# Tuning a nanobody against tubulin-specific chaperone A

The starting design is a nanobody (VHH) that rests all three CDR loops against helices of tubulin-specific chaperone A from Saccharomycetales.

Target sequence: MAPSQLEIKTKALGRLIKEESLYQDELKAQEAHVEQLKSSGADQYDLKKQVEVLDDTKNVIPEIRKKIDEAQQSLEEFLKEYQGTEDLTASKENIELAQKILK

Starting nanobody: EVQLVESGGGLVQPGGSLRLSCAASGFTFSLAQMSWVRQAPGKGLEWIGRILRNGSADYNPSLKSLVTISRDNSKNTLYLQMNSLRAEDTATYYCAKHAIRQSHAPGDLGALDYWGQGTTVTVSS

Computed backbone of the complex, before any changes:
């Protein structure tokens, strides 16, 4: 059975929320790894490559938060016109989580 | 659902060039790290390279002179350009997505959570 528009939008926002959490965890791990390389006297080339990976991860955070904002707005606009009978608990939970992330 | 679909494989003469494409869907391609991996007939998997979301790439040192990885985030497409192809480059070529959680080594195949079905390249006269 094909997913409904409510399901599609709810899951799209949920996936972005989960991804944002995983990128935050990865950022912490990469920061710790770079500090370990510095304190251990690691090769300059290896350190430079890990700093590039860290910087790339840092730049993901604002991008994924922008995508969360867009997906939240899309879901909220859809809900304004929604007249169906599907359970809205997951969509409302995901909107609440997105609002916490974006504050 | 994550889907990765490779294309562009085929028969090419030694010394020739070929460009492979990978169409991505079901995830935020513009934020993902991506890799190319190949498997010659009867051999193990060989990592070719990894590209960051900004286009910066790391390569298997043994292949670095033969390959270039690029991406077009507006088209959700990953590319592999191969030049000066040899018979030993005959393989199935896979596009793969890195998991968000991490190996710090760019060639760690365990970091790849979704793979395409592959496209076959045959280098033969």
């Amino acid at each position: 059975m094909a997913p409904s528009q409510l399901e599609i939008k709810t899951k799209a926002l949920g996936r972005l929320i989960k991804e944002e959490s995983l990128y935050q965890d990865e950022l912490k791990a990469q920061e710790a790894h770079v500090e370990q390389l510095k304190s251990s006297g690691a090769d300059q080339y290896d350190l430079k490559k890990q700093v590039e990976v860290l910087d790339d991860t840092k730049n993901v955070i604002p991008e994924i938060r922008k995508k969360i904002d867009e997906a939240q707005q899309s879901l909220e606009e859809f809900l304004k016109e929604y007249q169906g009978t599907e359970d809205l608990t997951a969509s409302k939970e995901n909107i609440e989580l997105a609002q916490k992330i974006l504050k | 659902e994550v889907q990765l679909v490779e294309s562009g494989g085929g028969l090419v003469q030694p010394g020739g060039s070929l460009r492979l494409s990978c169409a991505a869907s079901g995830f935020t391609f513009s934020l993902a790290q991506m890799s190319w991996v190949r498997q010659a007939p009867g051999k193990g998997l060989e990592w070719i390279g990894r590209i960051l979301r900004n286009g910066s790439a790391d390569y298997n040192p043994s292949l670095k002179s033969l390959v270039t990885i690029s991406r077009d985030n507006s088209k959700n497409t990953l590319y592999l350009q191969m030049n000066s192809l040899r018979a030993e480059d005959t393989a199935t070529y896979y596009c793969a997505k890195h998991a968000i959680r991490q190996s710090h080594a760019p060639g760690d195949l365990g970091a790849l959570d979704y793979w395409g079905q592959g496209t076959t390249v045959t280098v033969s006269s």

Residues are numbered sequentially along each chain, not by an antibody scheme. In CDR1, T28 lies against target K67, while L31 touches target V60, I64 and K67 and makes a backbone hydrogen bond to target Y23. In CDR2, L52 and R53 meet target D56, and D58 pairs with target K49. In CDR3, I100 nestles against target E19, L22 and Y23, Q102 touches target E26, and H104 reaches target H33 and Q50.

All structures and binding changes here are computed predictions, not laboratory measurements. Each mutant is built on the template, the best nanobody so far.

## 1. R50L+R53K

Q: What happens when two CDR2 arginines become leucine and lysine?

A: R50L+R53K is predicted to weaken binding. In the template, R50 only grazes target V53, whereas R53 forms a salt bridge with target D56 and contacts target N59 and V60. Lysine keeps the charge but may not reproduce arginine's hydrogen bonding. The mutant cannot be placed reliably, and either mutation could be responsible.

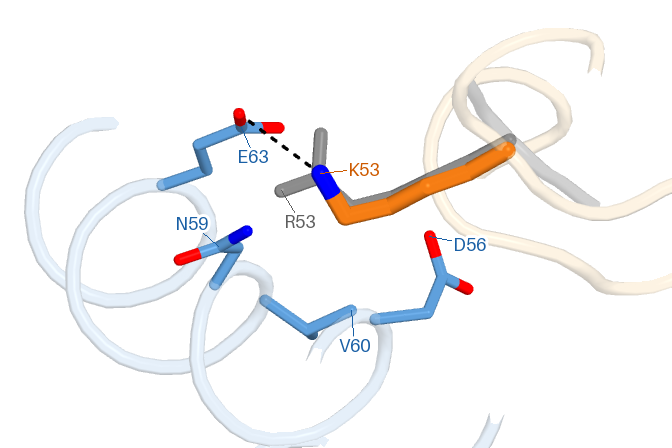
R53K beside target D56, N59, V60 and E63, with the old side chain gray, the new one orange and target residues blue. Throughout, dashed lines are the polar contacts of just the one model drawn; only those that persist from model to model count as bonds in the text.

## 2. T28K+L52F

Q: How does a CDR1 lysine fare alongside a CDR2 phenylalanine?

A: Predicted affinity falls with T28K+L52F. The new lysine might repel target K67, and phenylalanine might crowd target D56, but the modelled complex is too uncertain to tell.

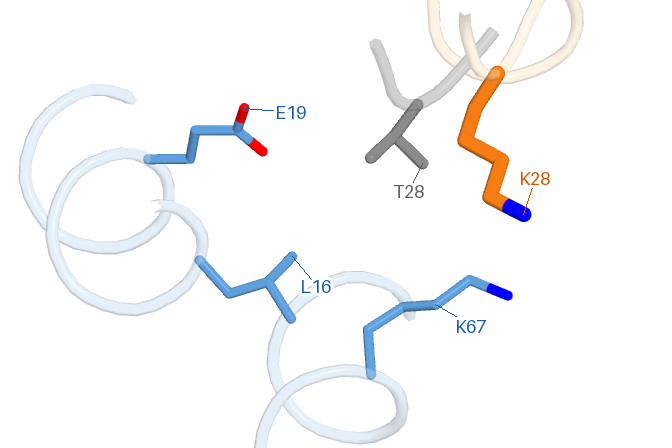
T28K with target L16, E19 and K67.

## 3. T28Y

Q: What does tyrosine do at binder position 28?

A: T28Y is predicted to strengthen binding greatly, and this mutant becomes the template. Threonine touches only target K67, while tyrosine also reaches target L16, probably burying more nonpolar surface under its ring.

Other contacts shift too. L52 gains target V53, and R53 and N54 gain backbone hydrogen bonds to target D56. Meanwhile, L31 leaves target V60 and R53 leaves target N59.

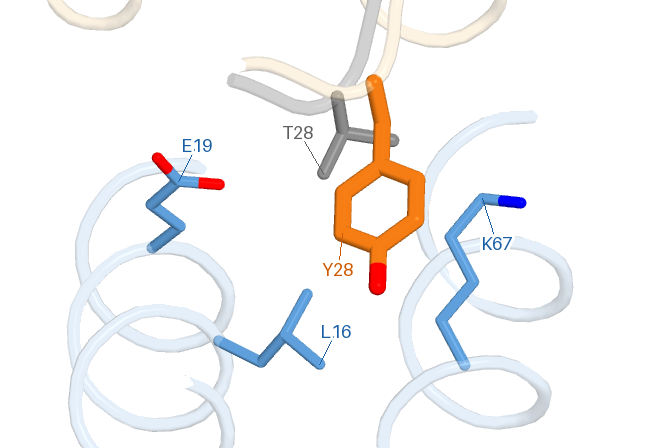
T28Y with target L16, E19 and K67.

## 4. S56I+A57K+R101G

Q: What follows when CDR2 gains isoleucine and lysine, and CDR3 a glycine?

A: S56I+A57K+R101G leaves predicted affinity about level, so the template stays. I56 trades serine's hydrogen bond to target E52 for packing, and K57 adds a backbone hydrogen bond to target K49. R101's bond to the backbone of target D25 gives way to a G101 backbone bond to target E26, which also pairs with binder R53. Gains and losses may cancel.

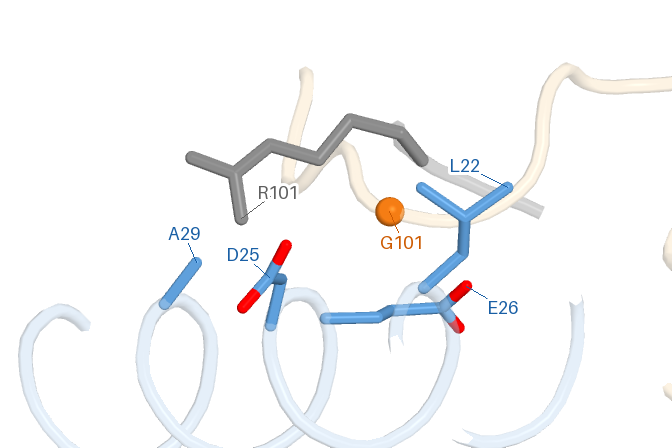
R101G with target L22, D25, E26 and A29.

## 5. Q102G

Q: Does removing the side chain of binder Q102 matter?

A: Q102G makes little difference to predicted binding and is not kept. Glutamine only brushes target E26, and glycine makes a backbone hydrogen bond there, while R53 loses its backbone bond to target D56. The glutamine side chain appears dispensable.

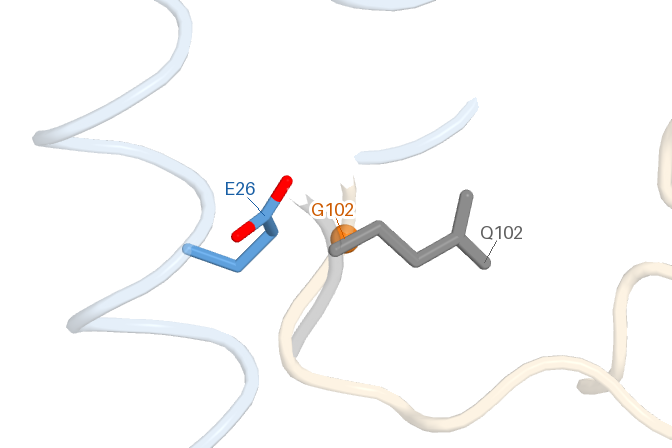
Q102G with target E26.

## 6. Y28I+A57W

Q: How do isoleucine in CDR1 and tryptophan in CDR2 compare with the template?

A: Y28I+A57W is predicted to weaken binding. I28 keeps target K67 but misses target L16, and W57 finds no lasting partner. R53 also loses its salt bridge to target D56. Isoleucine's shorter reach is a plausible cause, though it is not tested alone.

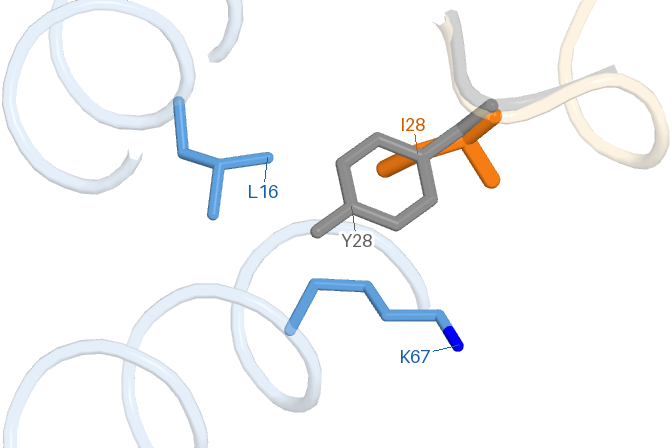
Y28I with target L16 and K67.

## 7. Y28D+S56R+R101Q

Q: What comes of changing a charge in each loop?

A: With Y28D+S56R+R101Q, predicted affinity falls. D28 forms a salt bridge with target K67, R56 forms one with target E52, and Q101 rests on target L22. However, D28 gives up target L16 and sits near the negative target E19, and CDR2 loses backbone bonds to target D56. The new charge pairs apparently do not cover these costs.

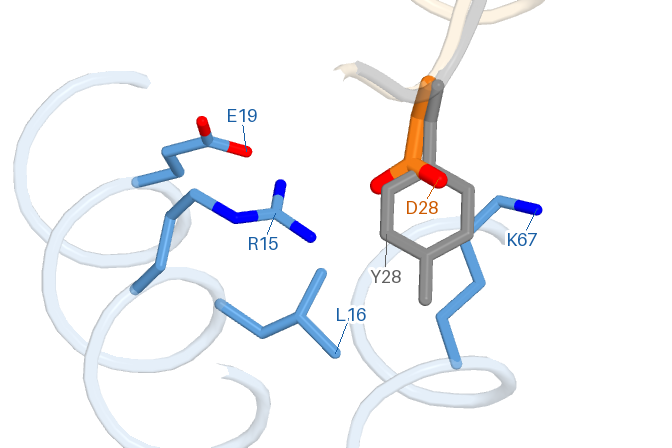
Y28D with target R15, L16, E19 and K67.

## 8. R50F+S56H

Q: What is the effect of placing two rings in CDR2?

A: R50F+S56H is predicted to weaken binding sharply. F50 loses arginine's faint touch on target V53, and H56 lacks serine's hydrogen bond to target E52. These modest changes do not explain so large a drop.

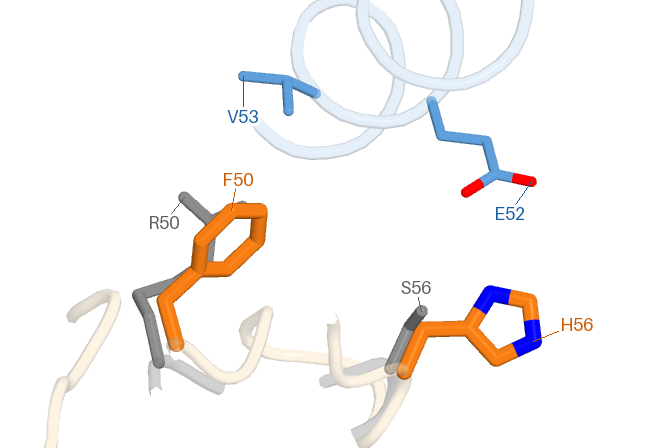
S56H and R50F with target E52 and V53.

## 9. L52Q+S56R+D58T

Q: How does CDR2 respond to glutamine, arginine and threonine together?

A: Predicted affinity falls steeply with L52Q+S56R+D58T, and no dependable binding arrangement emerges. The mutations remove the leucine lying across target E52, V53 and D56, the serine bonded to target E52, and the aspartate paired with target K49. Any of these losses could contribute.

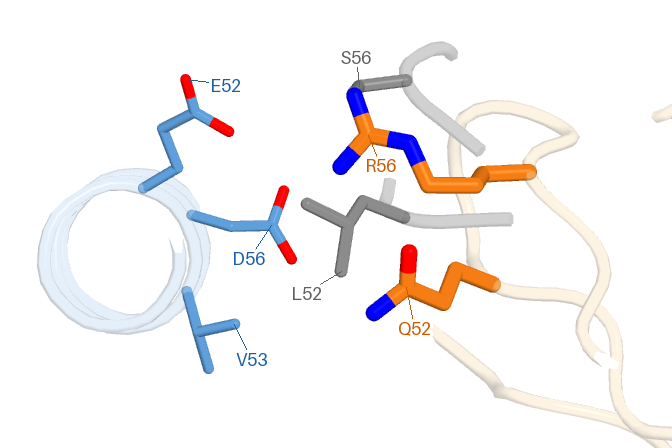
L52Q and S56R with target E52, V53 and D56.

## 10. H98D+R101L+S103G

Q: What if CDR3 takes on aspartate, leucine and glycine?

A: H98D+R101L+S103G is predicted to weaken binding greatly, leaving the nanobody's position uncertain. Of the original residues, only R101 steadily touches the target, at D25, so contacts explain little. The loop may change shape, or its more negative charge may suit this acidic surface poorly.

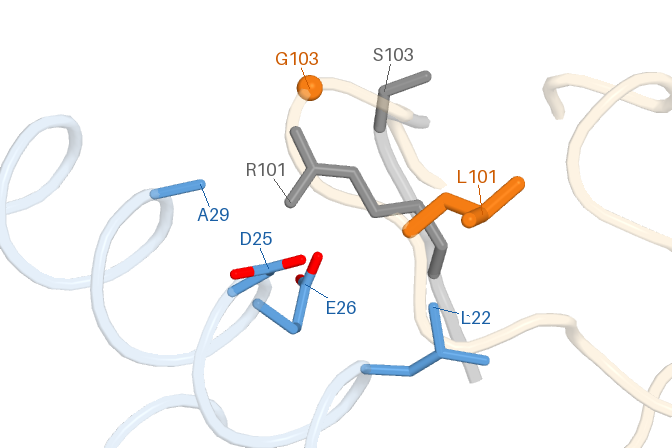
R101L and S103G with target L22, D25, E26 and A29.

## 11. N54S+R101G

Q: What do smaller residues at binder positions 54 and 101 do?

A: Predicted affinity rises with N54S+R101G, which becomes the template. S54 keeps the backbone hydrogen bond to target D56, and G101 makes one to target E26 in place of arginine's bond to target D25. R53 adds a salt bridge to target E26, while S103 touches target A29 and hydrogen-bonds to target Q30. Glycine may let CDR3 settle differently, but mutant 4 also carries it without a gain, so neither mutation earns sole credit.

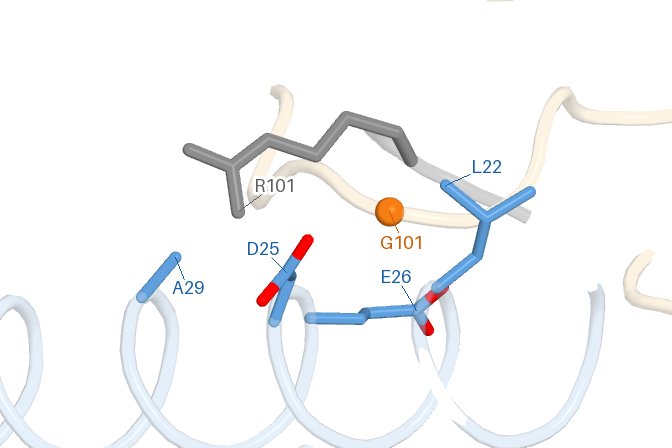
R101G with target L22, D25, E26 and A29.

## 12. R53W+I100M+Q102W

Q: How does the interface take two tryptophans and a methionine?

A: R53W+I100M+Q102W brings a large fall in predicted affinity. W53 cannot replace arginine's salt bridges to target E26 and D56, and M100 may fit target L22 and Y23 less well than isoleucine. Without a trustworthy model of this complex, both explanations are tentative.

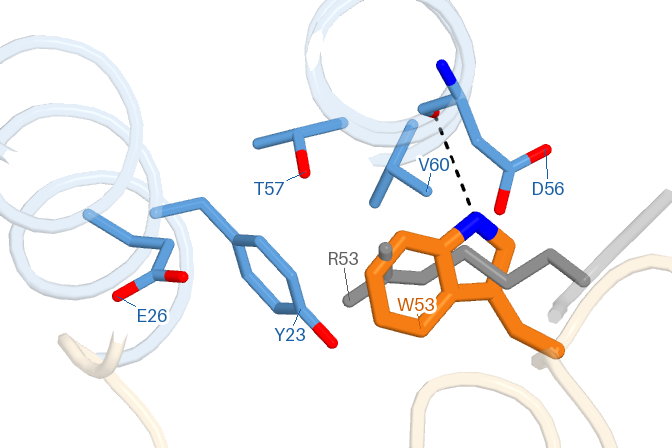
R53W with target Y23, E26, D56, T57 and V60.

## 13. Y28V+R50Q+R53L

Q: What happens when binder Y28 becomes valine and two arginines turn neutral?

A: Y28V+R50Q+R53L is predicted to weaken binding severely. V28 misses target L16, while binder Q50 skims target V53 much as arginine does. L53 still lies against target D56 and V60 but forms no salt bridges, which hints that packing alone is insufficient there. S56 also loses its bond to target E52.

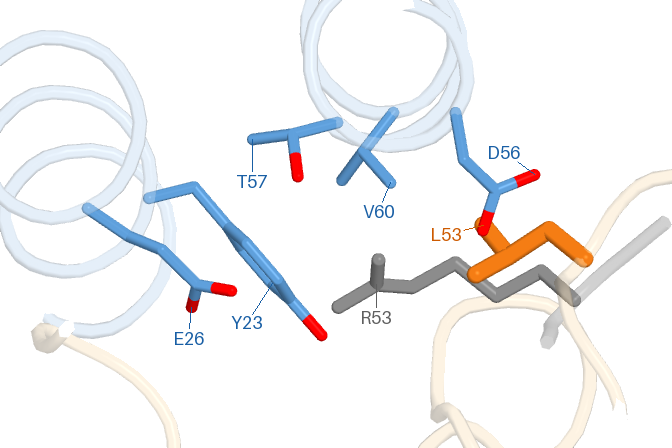
R53L with target Y23, E26, D56, T57 and V60.

## 14. Y28M+I100F+G101V

Q: How do methionine in CDR1 and phenylalanine and valine in CDR3 perform?

A: Predicted affinity falls far with Y28M+I100F+G101V. The mutations alter residues touching target L16 and K67, the patch around target Y23, and target E26. Valine may also restrict a backbone shape that glycine allows, but the new contacts cannot be read with confidence.

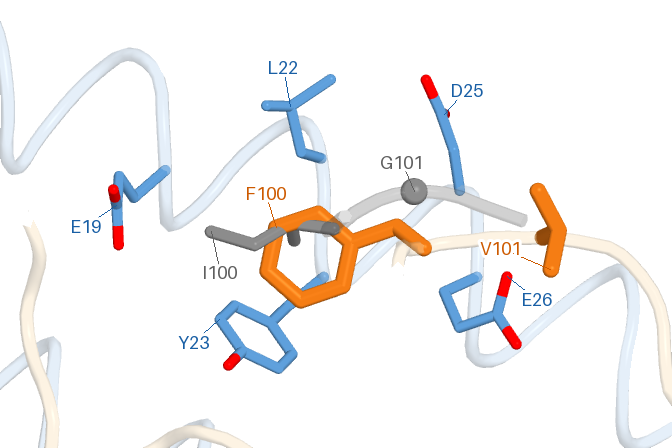
I100F and G101V with target E19, L22, Y23, D25 and E26.

## 15. I100F

Q: What does phenylalanine at binder position 100 do by itself?

A: I100F alone is predicted to weaken binding greatly. The ring retains target E19 and Y23 but loses target L22, and S103 leaves target A29. Both side chains are hydrophobic, so shape probably matters: branched isoleucine seems to fit this helical surface better than a flat ring.

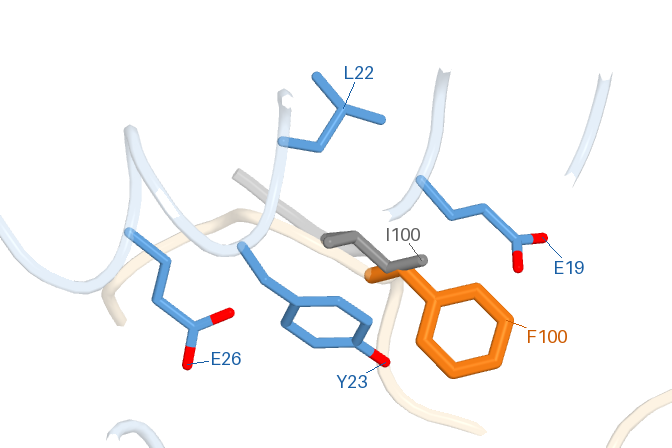
I100F with target E19, L22, Y23 and E26.

## 16. G101R+Q102G

Q: What if binder R101 returns and the glycine moves one place along?

A: Predicted affinity holds about steady with G101R+Q102G, and the template is unchanged. G102 takes over the backbone hydrogen bond to target E26. R53 loses its salt bridge to that residue, while H104 gains target H33 and Q50. CDR3 seems to have comparable alternative ways to sit.

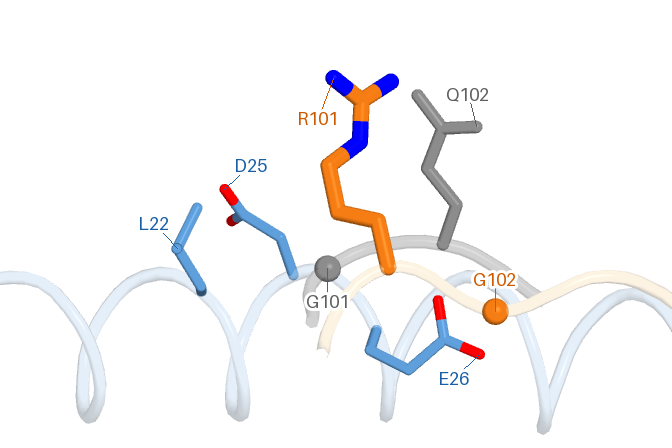
G101R and Q102G with target L22, D25 and E26.

## 17. Q33I+S54R+G101R

Q: What results from a CDR1 isoleucine and two added arginines?

A: Q33I+S54R+G101R is predicted to strengthen binding and becomes the template. R54 keeps the backbone bond to target D56, adds a salt bridge to it and touches target N59. I33 grazes target D56, where glutamine grazes target E26. Q102 replaces G101 as backbone partner of target E26, and H104 regains target H33, though R53 loses target E26 and S103 loses target A29 and Q30. No single mutation can be credited.

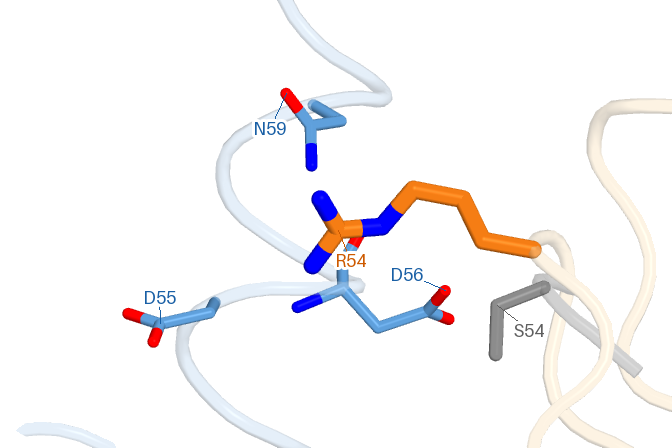
S54R with target D55, D56 and N59.

## 18. R54Q

Q: Does the charge at binder position 54 matter?

A: R54Q leaves predicted binding essentially unchanged, and the template keeps R54. Glutamine gives up the salt bridge but rests against target D56 and retains the backbone hydrogen bond, as asparagine and serine can. The charge therefore seems unnecessary.

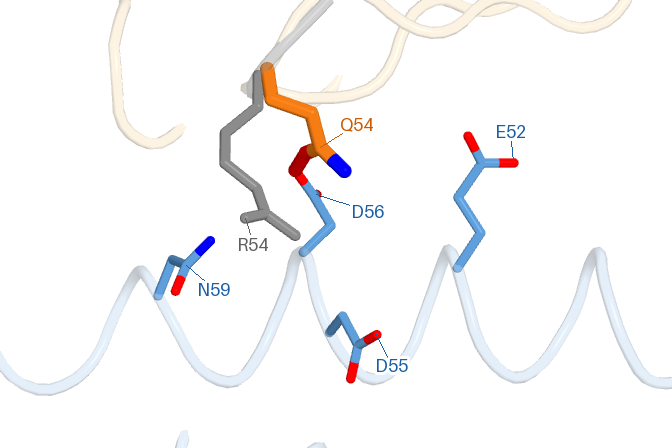
R54Q with target E52, D55, D56 and N59.

## 19. L31H+L52Y

Q: What happens when two interface leucines become polar rings?

A: Predicted affinity falls sharply with L31H+L52Y. H31 touches target V60 and hydrogen-bonds to target E63, but loses target Y23, I64 and K67. Y52 keeps target V53 while losing target E52 and D56, and Y28 slips off target L16. New polar contacts elsewhere apparently cannot make up for the disturbed packing.

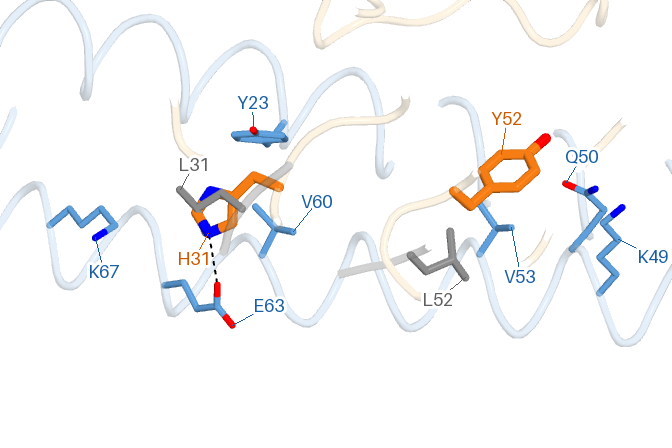
L31H and L52Y with target Y23, K49, Q50, V53, V60, E63 and K67.

## What this target wants

The best design is mutant 17, which differs from the start by T28Y+Q33I+N54R. Its predicted binding is far stronger than the starting design's, and its interface is modelled with moderate confidence.

Final nanobody: EVQLVESGGGLVQPGGSLRLSCAASGFYFSLAIMSWVRQAPGKGLEWIGRILRRGSADYNPSLKSLVTISRDNSKNTLYLQMNSLRAEDTATYYCAKHAIRQSHAPGDLGALDYWGQGTTVTVSS

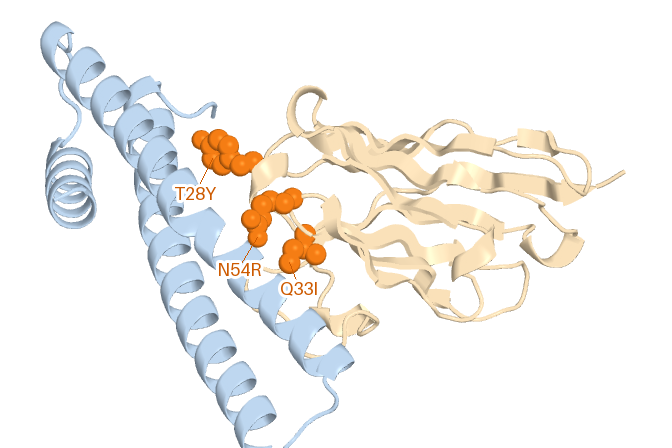
The whole final complex, with the target pale blue, the binder pale orange and side chains that differ from the start as orange spheres.

The predictions favor well-fitted hydrophobic contacts flanked by polar ones. Single mutations give the clearest evidence: binder position 28 prefers a tyrosine spanning target L16 and K67, and position 100 prefers isoleucine to phenylalanine against target E19, L22 and Y23.

Combined mutations suggest keeping L31 against target E63, I64 and K67, L52 against target V53, R53 paired with target D56, and D58 paired with target K49. Every mutant that replaces binder R50 also fares worse, although it makes little contact. Binder positions 54, 101 and 102 are more forgiving, perhaps because backbone hydrogen bonds to target D56 and E26 do much of the work there.

The predictions disfavor side chains at binder position 28 that fall short of target L16, rings in place of binder L31, L52 or I100, replacing binder R53, and adding salt bridges at the expense of established packing.